# Design review: a minibinder against a DUF721 domain-containing protein

Target, a DUF721 domain-containing protein from Pseudomonadota: MKSDSQKIALYRKVNGFTGPLARSRWHWRTRWLARLLAQWVWWKNAGRRQQQVADIAQEWQRLFGLPHLWPIERISDGTAYCRILFPCSLEGSGDVAACHRLMEYDRALLEKIGGRLVVLQSRADPRVTGGCKVAIRPLGDTREDLIPARLLD

Starting binder, 66 residues: GLPPPGDDATQEEVDEYYDEQFDALLDKMEESIDAKDEDAAEMVMERFFALIEAYEEDQAALARRQ

Modelled complex:
Amino acid sequence: MKSDSQKIALYRKVNGFTGPLARSRWHWRTRWLARLLAQWVWWKNAGRRQQQVADIAQEWQRLFGLPHLWPIERISDGTAYCRILFPCSLEGSGDVAACHRLMEYDRALLEKIGGRLVVLQSRADPRVTGGCKVAIRPLGDTREDLIPARLLD
Amino acid sequence: GLPPPGDDATQEEVDEYYDEQFDALLDKMEESIDAKDEDAAEMVMERFFALIEAYEEDQAALARRQ
Repeated sequence: MKSDSQKIALYRKVNGFTGPLARSRWHWRTRWLARLLAQWVWWKNAGRRQQQVADIAQEWQRLFGLPHLWPIERISDGTAYCRILFPCSLEGSGDVAACHRLMEYDRALLEKIGGRLVVLQSRADPRVTGGCKVAIRPLGDTREDLIPARLLD
Repeated sequence: GLPPPGDDATQEEVDEYYDEQFDALLDKMEESIDAKDEDAAEMVMERFFALIEAYEEDQAALARRQ
């Protein structure tokens, strides 16, 4: 098992690689790579399908192995509100569209667990502080009241 | 497959090579994950890192010629 600092170094290397790809000529291919990485994490960590939003958010957090970097801040009305505190190569870039493309990894992983994700605030937007904000709901929840992070470019 | 770009390669030749290499690595990653072969998947990720470094070096070389 890797130590916490080894995990952070790996995540930083992968994010430093995939962030620029999501902005590049390979942005479509980056989505395919993201889905493959989600599959790899899923089988490597024995991912488990869940039913309730709290369990879905906790399983998503567990699969990363560093739960303090993906805190669940509150659960309200069938929605888990989470932050992503892990440093992001897109921070301050203004490229919210690339952030949405990069989040394909999280969407694919959550779908395997039984959830869906909406990015509410993106760190790519220079006005956003304290990490990205995301909302998680079960896949069967069809409400459309959550407003995704606005494109800036 | 395509040969690595030479010192006089055009931007188009560089891009075609790296697109082909990227797609080959995606195919290999999918195969490794389907087979649940962790060692192969890790090797493919290292090859992705190396490929992007090589691409960035070739982009810098192209920029110096322009």

The target site was mostly helical, running from K13, F17 and L21 through a loop carrying S24, R25 and W26, then along R29, L33, L36, W40, W43 and K44. The binder faced this aromatic, positively charged surface with two helices and their connecting loop. All structures and binding effects here were predicted, and experiments might show something different.

## Mutant 1: D19M

Binder D19, in helix 1, formed a salt bridge with target R25, hydrogen-bonded to W26 and lay against R29. Methionine was computed to be strongly unfavorable, and the starting design stayed. No reliable binding pose emerged. Losing the polar contacts may have mattered in this background, though that would not establish a need for aspartate.

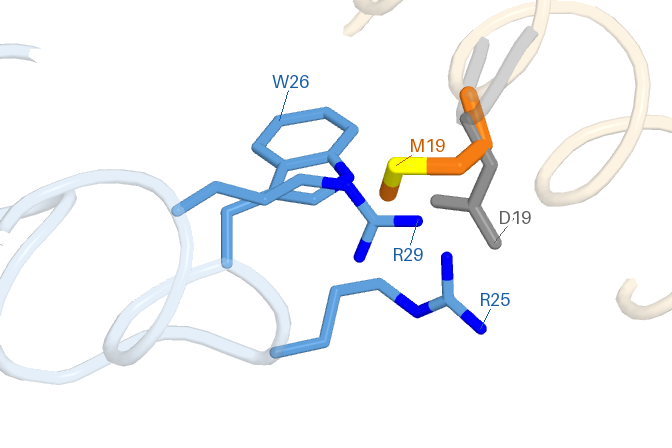
D19M overlaid on the earlier pose, with the old side chain gray, the new one orange and target R25, W26 and R29 blue. Each close-up shows one of several predicted models, with close polar atoms joined by dashes; the text counts only contacts that most of the models share.

## Mutant 2: M29H/I33M/F49D

In binder helix 1, M29 and I33 touched target L36 and W40, with I33 also reaching Q39; F49 in helix 2 met target K13 and F17. The combination was computed to be highly unfavorable and was dropped. The binder could not be placed with confidence. Putting histidine and aspartate against nonpolar surfaces was a plausible cause, but no change was isolated.

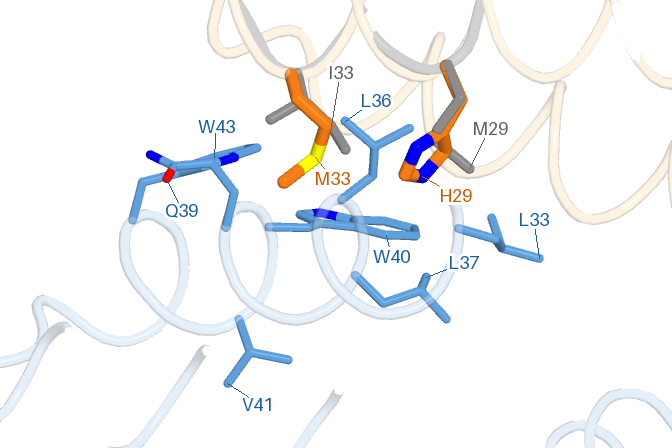
M29H and I33M overlaid on the earlier pose, near target L36, Q39, W40 and W43.

## Mutant 3: E42Q

E42, in binder helix 2, rested against target W40. The change was computed to be neutral, leaving the starting design in place. Glutamine kept the contact, suggesting that the charge mattered little.

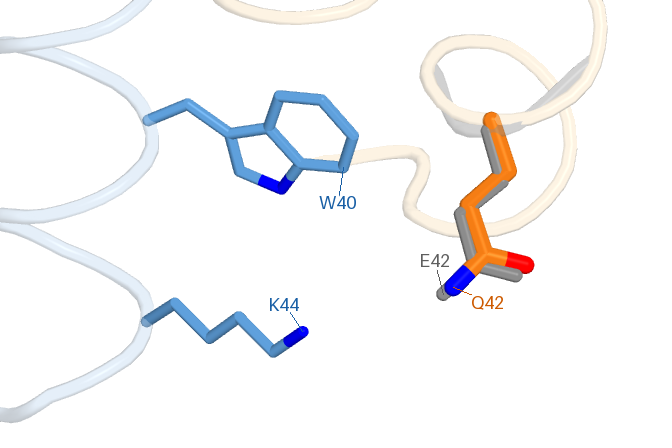
E42Q beside target W40 and K44.

## Mutant 4: F22L

Binder F22, in helix 1, contacted target L21, W26 and R29. Leucine was computed to be favorable, and this mutant became the best design so far. L22 kept W26 and R29 but gave up L21, while binder M45 gained target V14 and binder I52 lost W26. The smaller side chain may have let the helices settle differently, although the contacts did not clearly explain the gain.

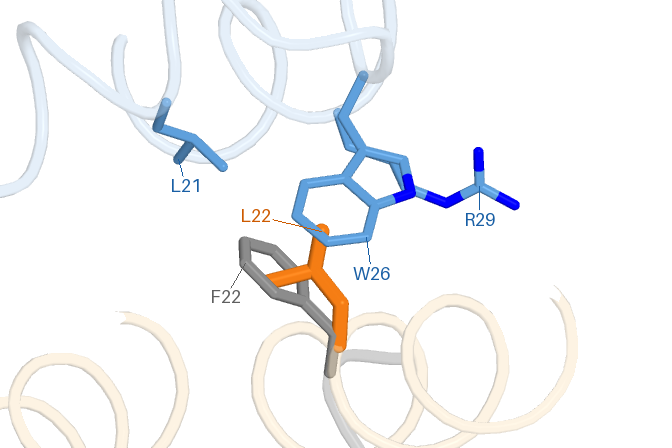
F22L among target L21, W26 and R29.

## Mutant 5: K36R/F48L/F49M

K36, in the binder loop, lay against target W43. In helix 2, F48 touched target F17 and L33, and F49 touched F17. Together the changes were computed to be favorable, and all were carried forward.

R36 stayed on W43, L48 kept only F17, and M49 met both K13 and F17. Binder I52 regained target W26, and Y55 hydrogen-bonded to target R25. Aliphatic side chains may have fitted around F17 more easily than neighboring rings, and arginine can stack on tryptophan, but the contributions could not be separated.

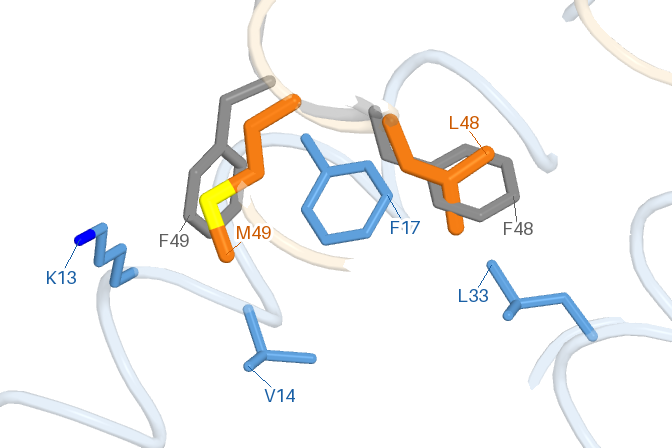
F48L and F49M with target K13, V14, F17 and L33.

## Mutant 6: D34N

Binder D34, in helix 1, hydrogen-bonded to target Q39. The computed effect was negligible, and the change was not kept. Asparagine preserved the bond, which apparently needed no charge.

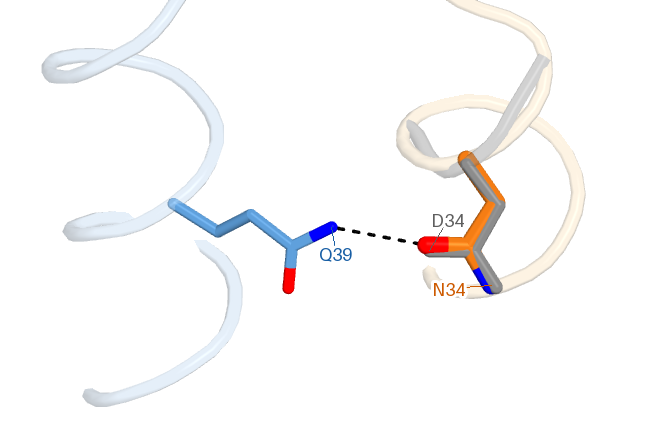
D34N next to target Q39.

## Mutant 7: E30A/I33V/E38D

In binder helix 1, E30 touched target L36, and I33 touched L36, Q39 and W40. E38, in helix 2, met target W40 and formed a salt bridge with K44. This set was computed to be unfavorable and was discarded.

A30 still reached L36, but V33 did not. D38 kept the salt bridge and hydrogen-bonded to W40, while binder D34 and Y55 lost their hydrogen bonds. Thinner packing around L36 may have outweighed contacts gained elsewhere.

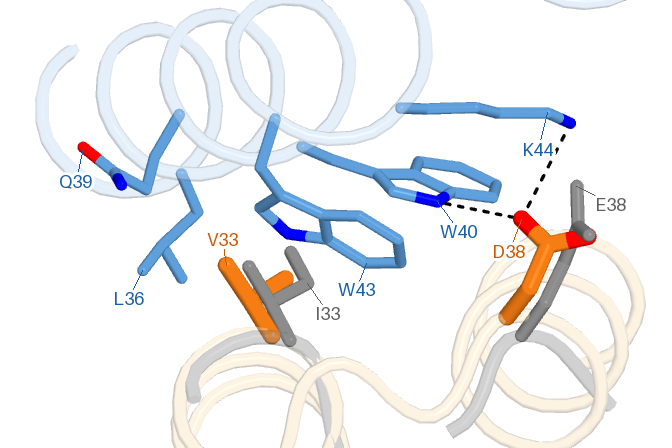
I33V and E38D with target L36, Q39, W40, W43 and K44.

## Mutant 8: D15E/E38F/I52W

Binder D15, in helix 1, held target R25 through a salt bridge and a backbone hydrogen bond. In helix 2, E38 touched target W40 and paired with K44, while I52 touched target W26. Computed to be favorable, this mutant became the best design so far.

W52 spread across target F17, P20, L21, S24 and W26, and F38 lay against W40, W43 and K44. E15 merely touched R25. Broader aromatic packing at both ends of the site probably more than repaid the lost salt bridges, although none of these changes was tested alone.

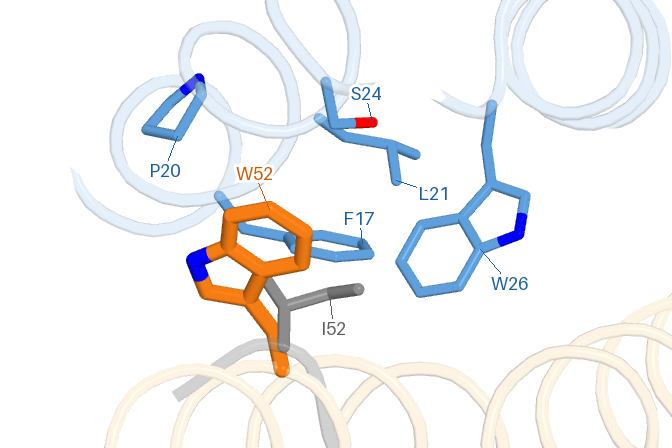
I52W among target F17, P20, L21, S24 and W26.

## Mutant 9: D19Y/M29F/W52L

Binder D19 bonded to target R25 and W26, M29 touched target L36 and W40, and W52 covered the patch from F17 to W26. The result was computed to be strongly unfavorable, and nothing was kept. With no dependable pose, the cause was uncertain. Leucine may have underfilled the patch, or the new rings may have crowded helix 1 against the target.

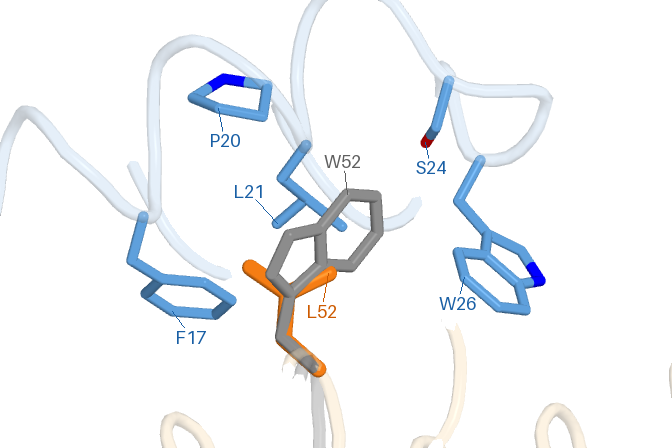
W52L overlaid on the earlier pose, with target F17, P20, L21, S24 and W26.

## Mutant 10: E42F

Binder E42 still leaned on target W40. Phenylalanine made essentially no computed difference and was not adopted. It retained W40, while binder M29 lost that contact. As with glutamine, the position appeared tolerant.

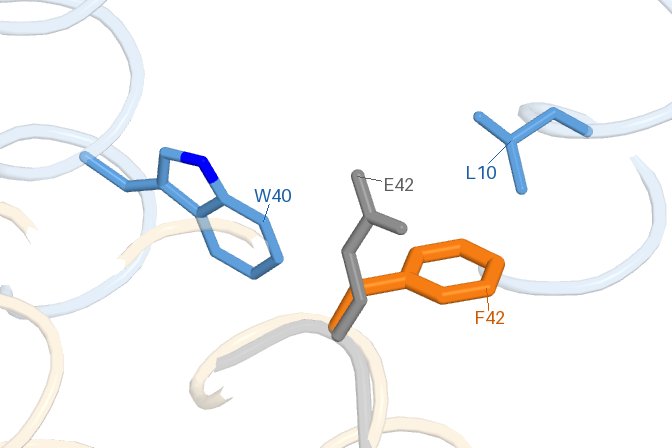
E42F with target L10 and W40.

## Mutant 11: R36K/A41V/M49F

Binder R36 touched target W43; in helix 2, A41 sat against target W40, and M49 against K13 and F17. These changes, two of them reversions, were computed to be highly unfavorable and were set aside.

Each position kept its partners, and F49 added V14. However, binder M29 lost target W40, M45 lost F17, and W52 lost S24. Extra bulk at 41 or 49 may have displaced neighboring side chains.

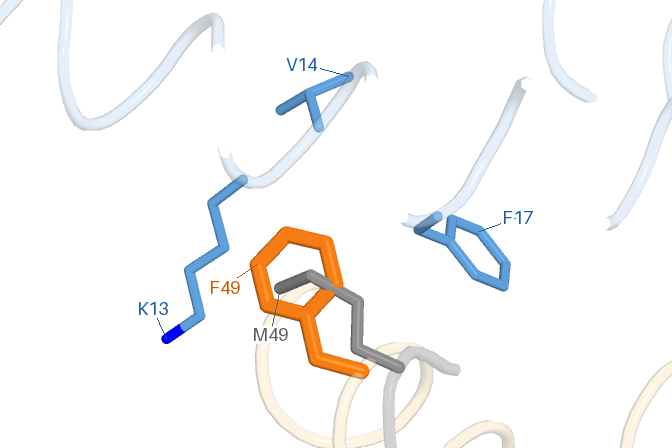
M49F beside target K13, V14 and F17.

## Mutant 12: I33L/R36P/A41L

Binder I33 contacted target L36, Q39, W40 and W43, with binder R36 on W43 and A41 on W40. The mutant was computed to be severely unfavorable and was dropped. No trustworthy pose was found. Proline could have distorted the loop, or leucine could have overfilled the space beside W40.

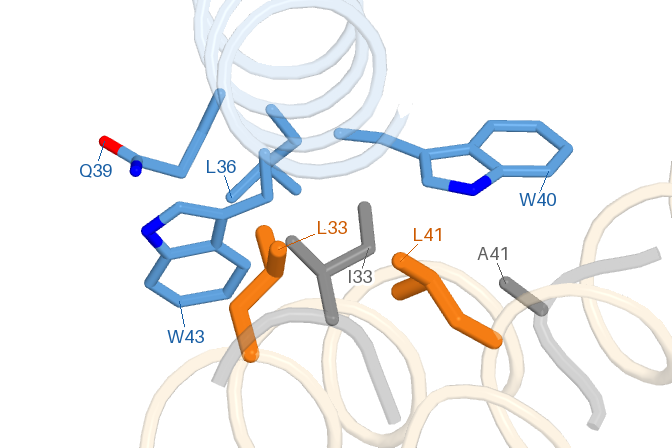
I33L and A41L overlaid on the earlier pose, with target L36, Q39, W40 and W43.

## Mutant 13: R36G

In the binder loop, R36 rested on target W43. Glycine alone was computed to be strongly unfavorable, so arginine stayed. G36 only grazed W43. A long side chain was probably needed to cover the indole, and glycine may also have loosened the loop.

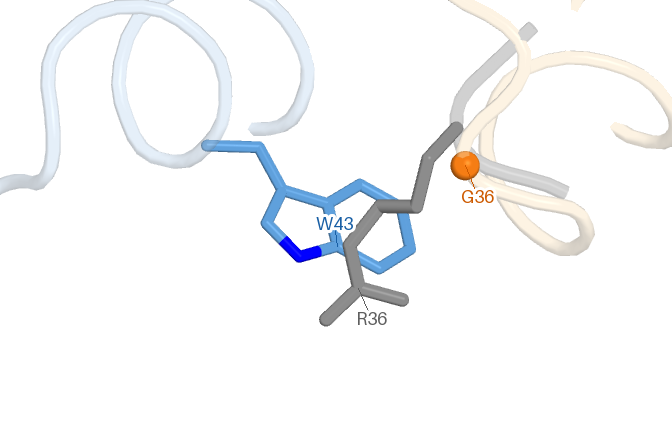
R36G beside target W43.

## Mutant 14: E30R/D34L/Y55W

In binder helix 1, E30 touched target L36 and D34 skimmed W43; Y55 in helix 2 met target W26. The combination was computed to be unfavorable and was not retained.

R30 added target W32, L34 settled against W43, and W55 added R25. Meanwhile binder L22 lost target R29, and binder M29 lost L36. The new peripheral contacts may have come at the expense of central packing.

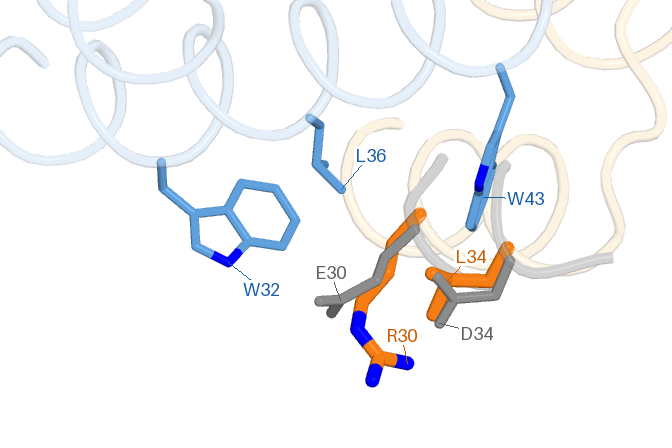
E30R and D34L with target W32, L36 and W43.

## Mutant 15: D19L

Binder D19 formed a salt bridge with target R25 and a hydrogen bond to W26. Leucine was computed to be about neutral, and aspartate stayed.

L19 lay against target W26 and R29. Binder M45 gained W40, while E15, Y18 and W52 lost R25, W26 and S24, respectively. Nonpolar packing apparently could replace the polar bonds here. The contrast with D19M could reflect side-chain shape or the intervening changes.

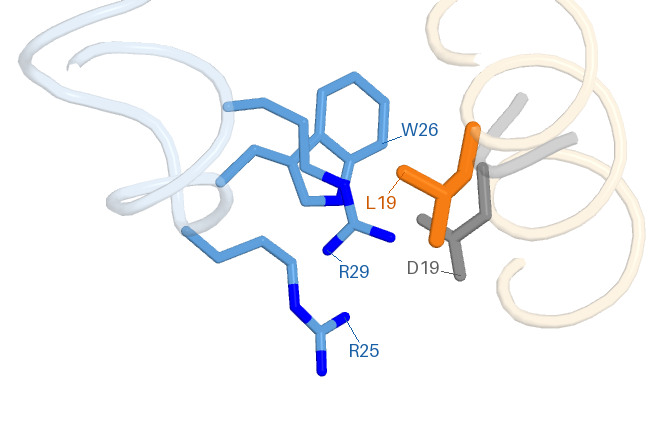
D19L with target R25, W26 and R29.

## Mutant 16: L26Y/A41T/M49R

Binder L26, in helix 1, touched target R29, W32 and L33; A41 met target W40, and M49 met K13 and F17. The set was computed to be highly unfavorable and was rejected.

Those contacts persisted, and Y26 hydrogen-bonded to the R29 backbone. Binder D19 switched its salt bridge from R25 to R29, M29 lost W40, and M45 lost F17. The latter losses echoed mutant 11, hinting that a branched residue at 41 was disruptive, though arginine near target K13 could also have been repelled.

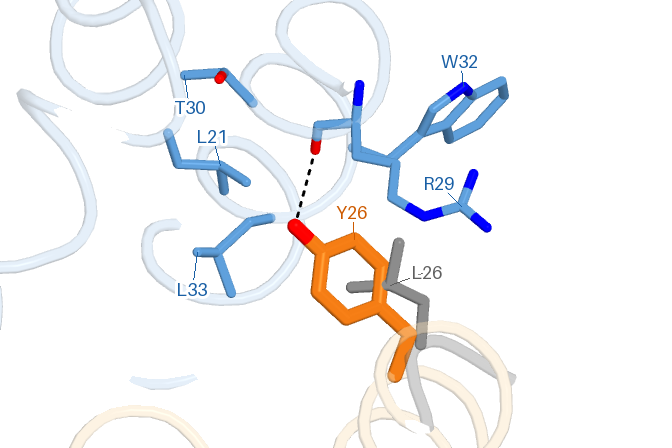
L26Y among target L21, R29, T30, W32 and L33.

## The final design and what the target wants

Mutant 8 was the best overall, carrying D15E/F22L/K36R/E38F/F48L/F49M/I52W. It was computed to be far more favorable than the start, with a confidently predicted interface.

Final binder: GLPPPGDDATQEEVEEYYDEQLDALLDKMEESIDARDFDAAEMVMERLMALWEAYEEDQAALARRQ

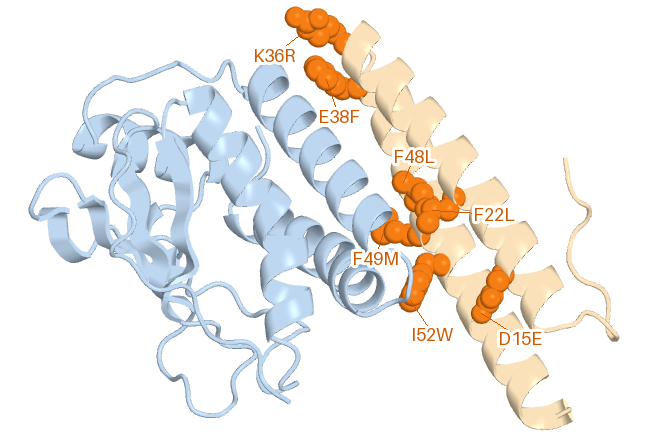
The final complex, with the target pale blue, the binder pale orange and side chains that differ from the start as orange spheres.

The predictions favored broad, uncrowded coverage of the target's aromatic residues. Single changes supported leucine over phenylalanine at binder position 22, beside target W26 and R29, and arginine over glycine at 36, against W43. Combined changes supported tryptophan at 52 across the patch from F17 to W26, phenylalanine at 38 against W40 and W43, and aliphatic residues at 48 and 49 around F17.

The favored design also kept binder L26, M29 and I33 as a nonpolar strip, with small A41 against target W40. Binder D19, D23 and E46 paired with target R25, R29 and K13, although leucine could replace D19 in that design and the other two were never varied. Position 42 was tolerant, and 34 accepted asparagine.

The predictions argued against glycine at 36 and, less certainly because the changes came in groups, against proline there, larger residues at 41, charges at 49, and smaller side chains at 33 or 52. Added contacts were not favored when they came with the loss of central packing around binder L22 and M29.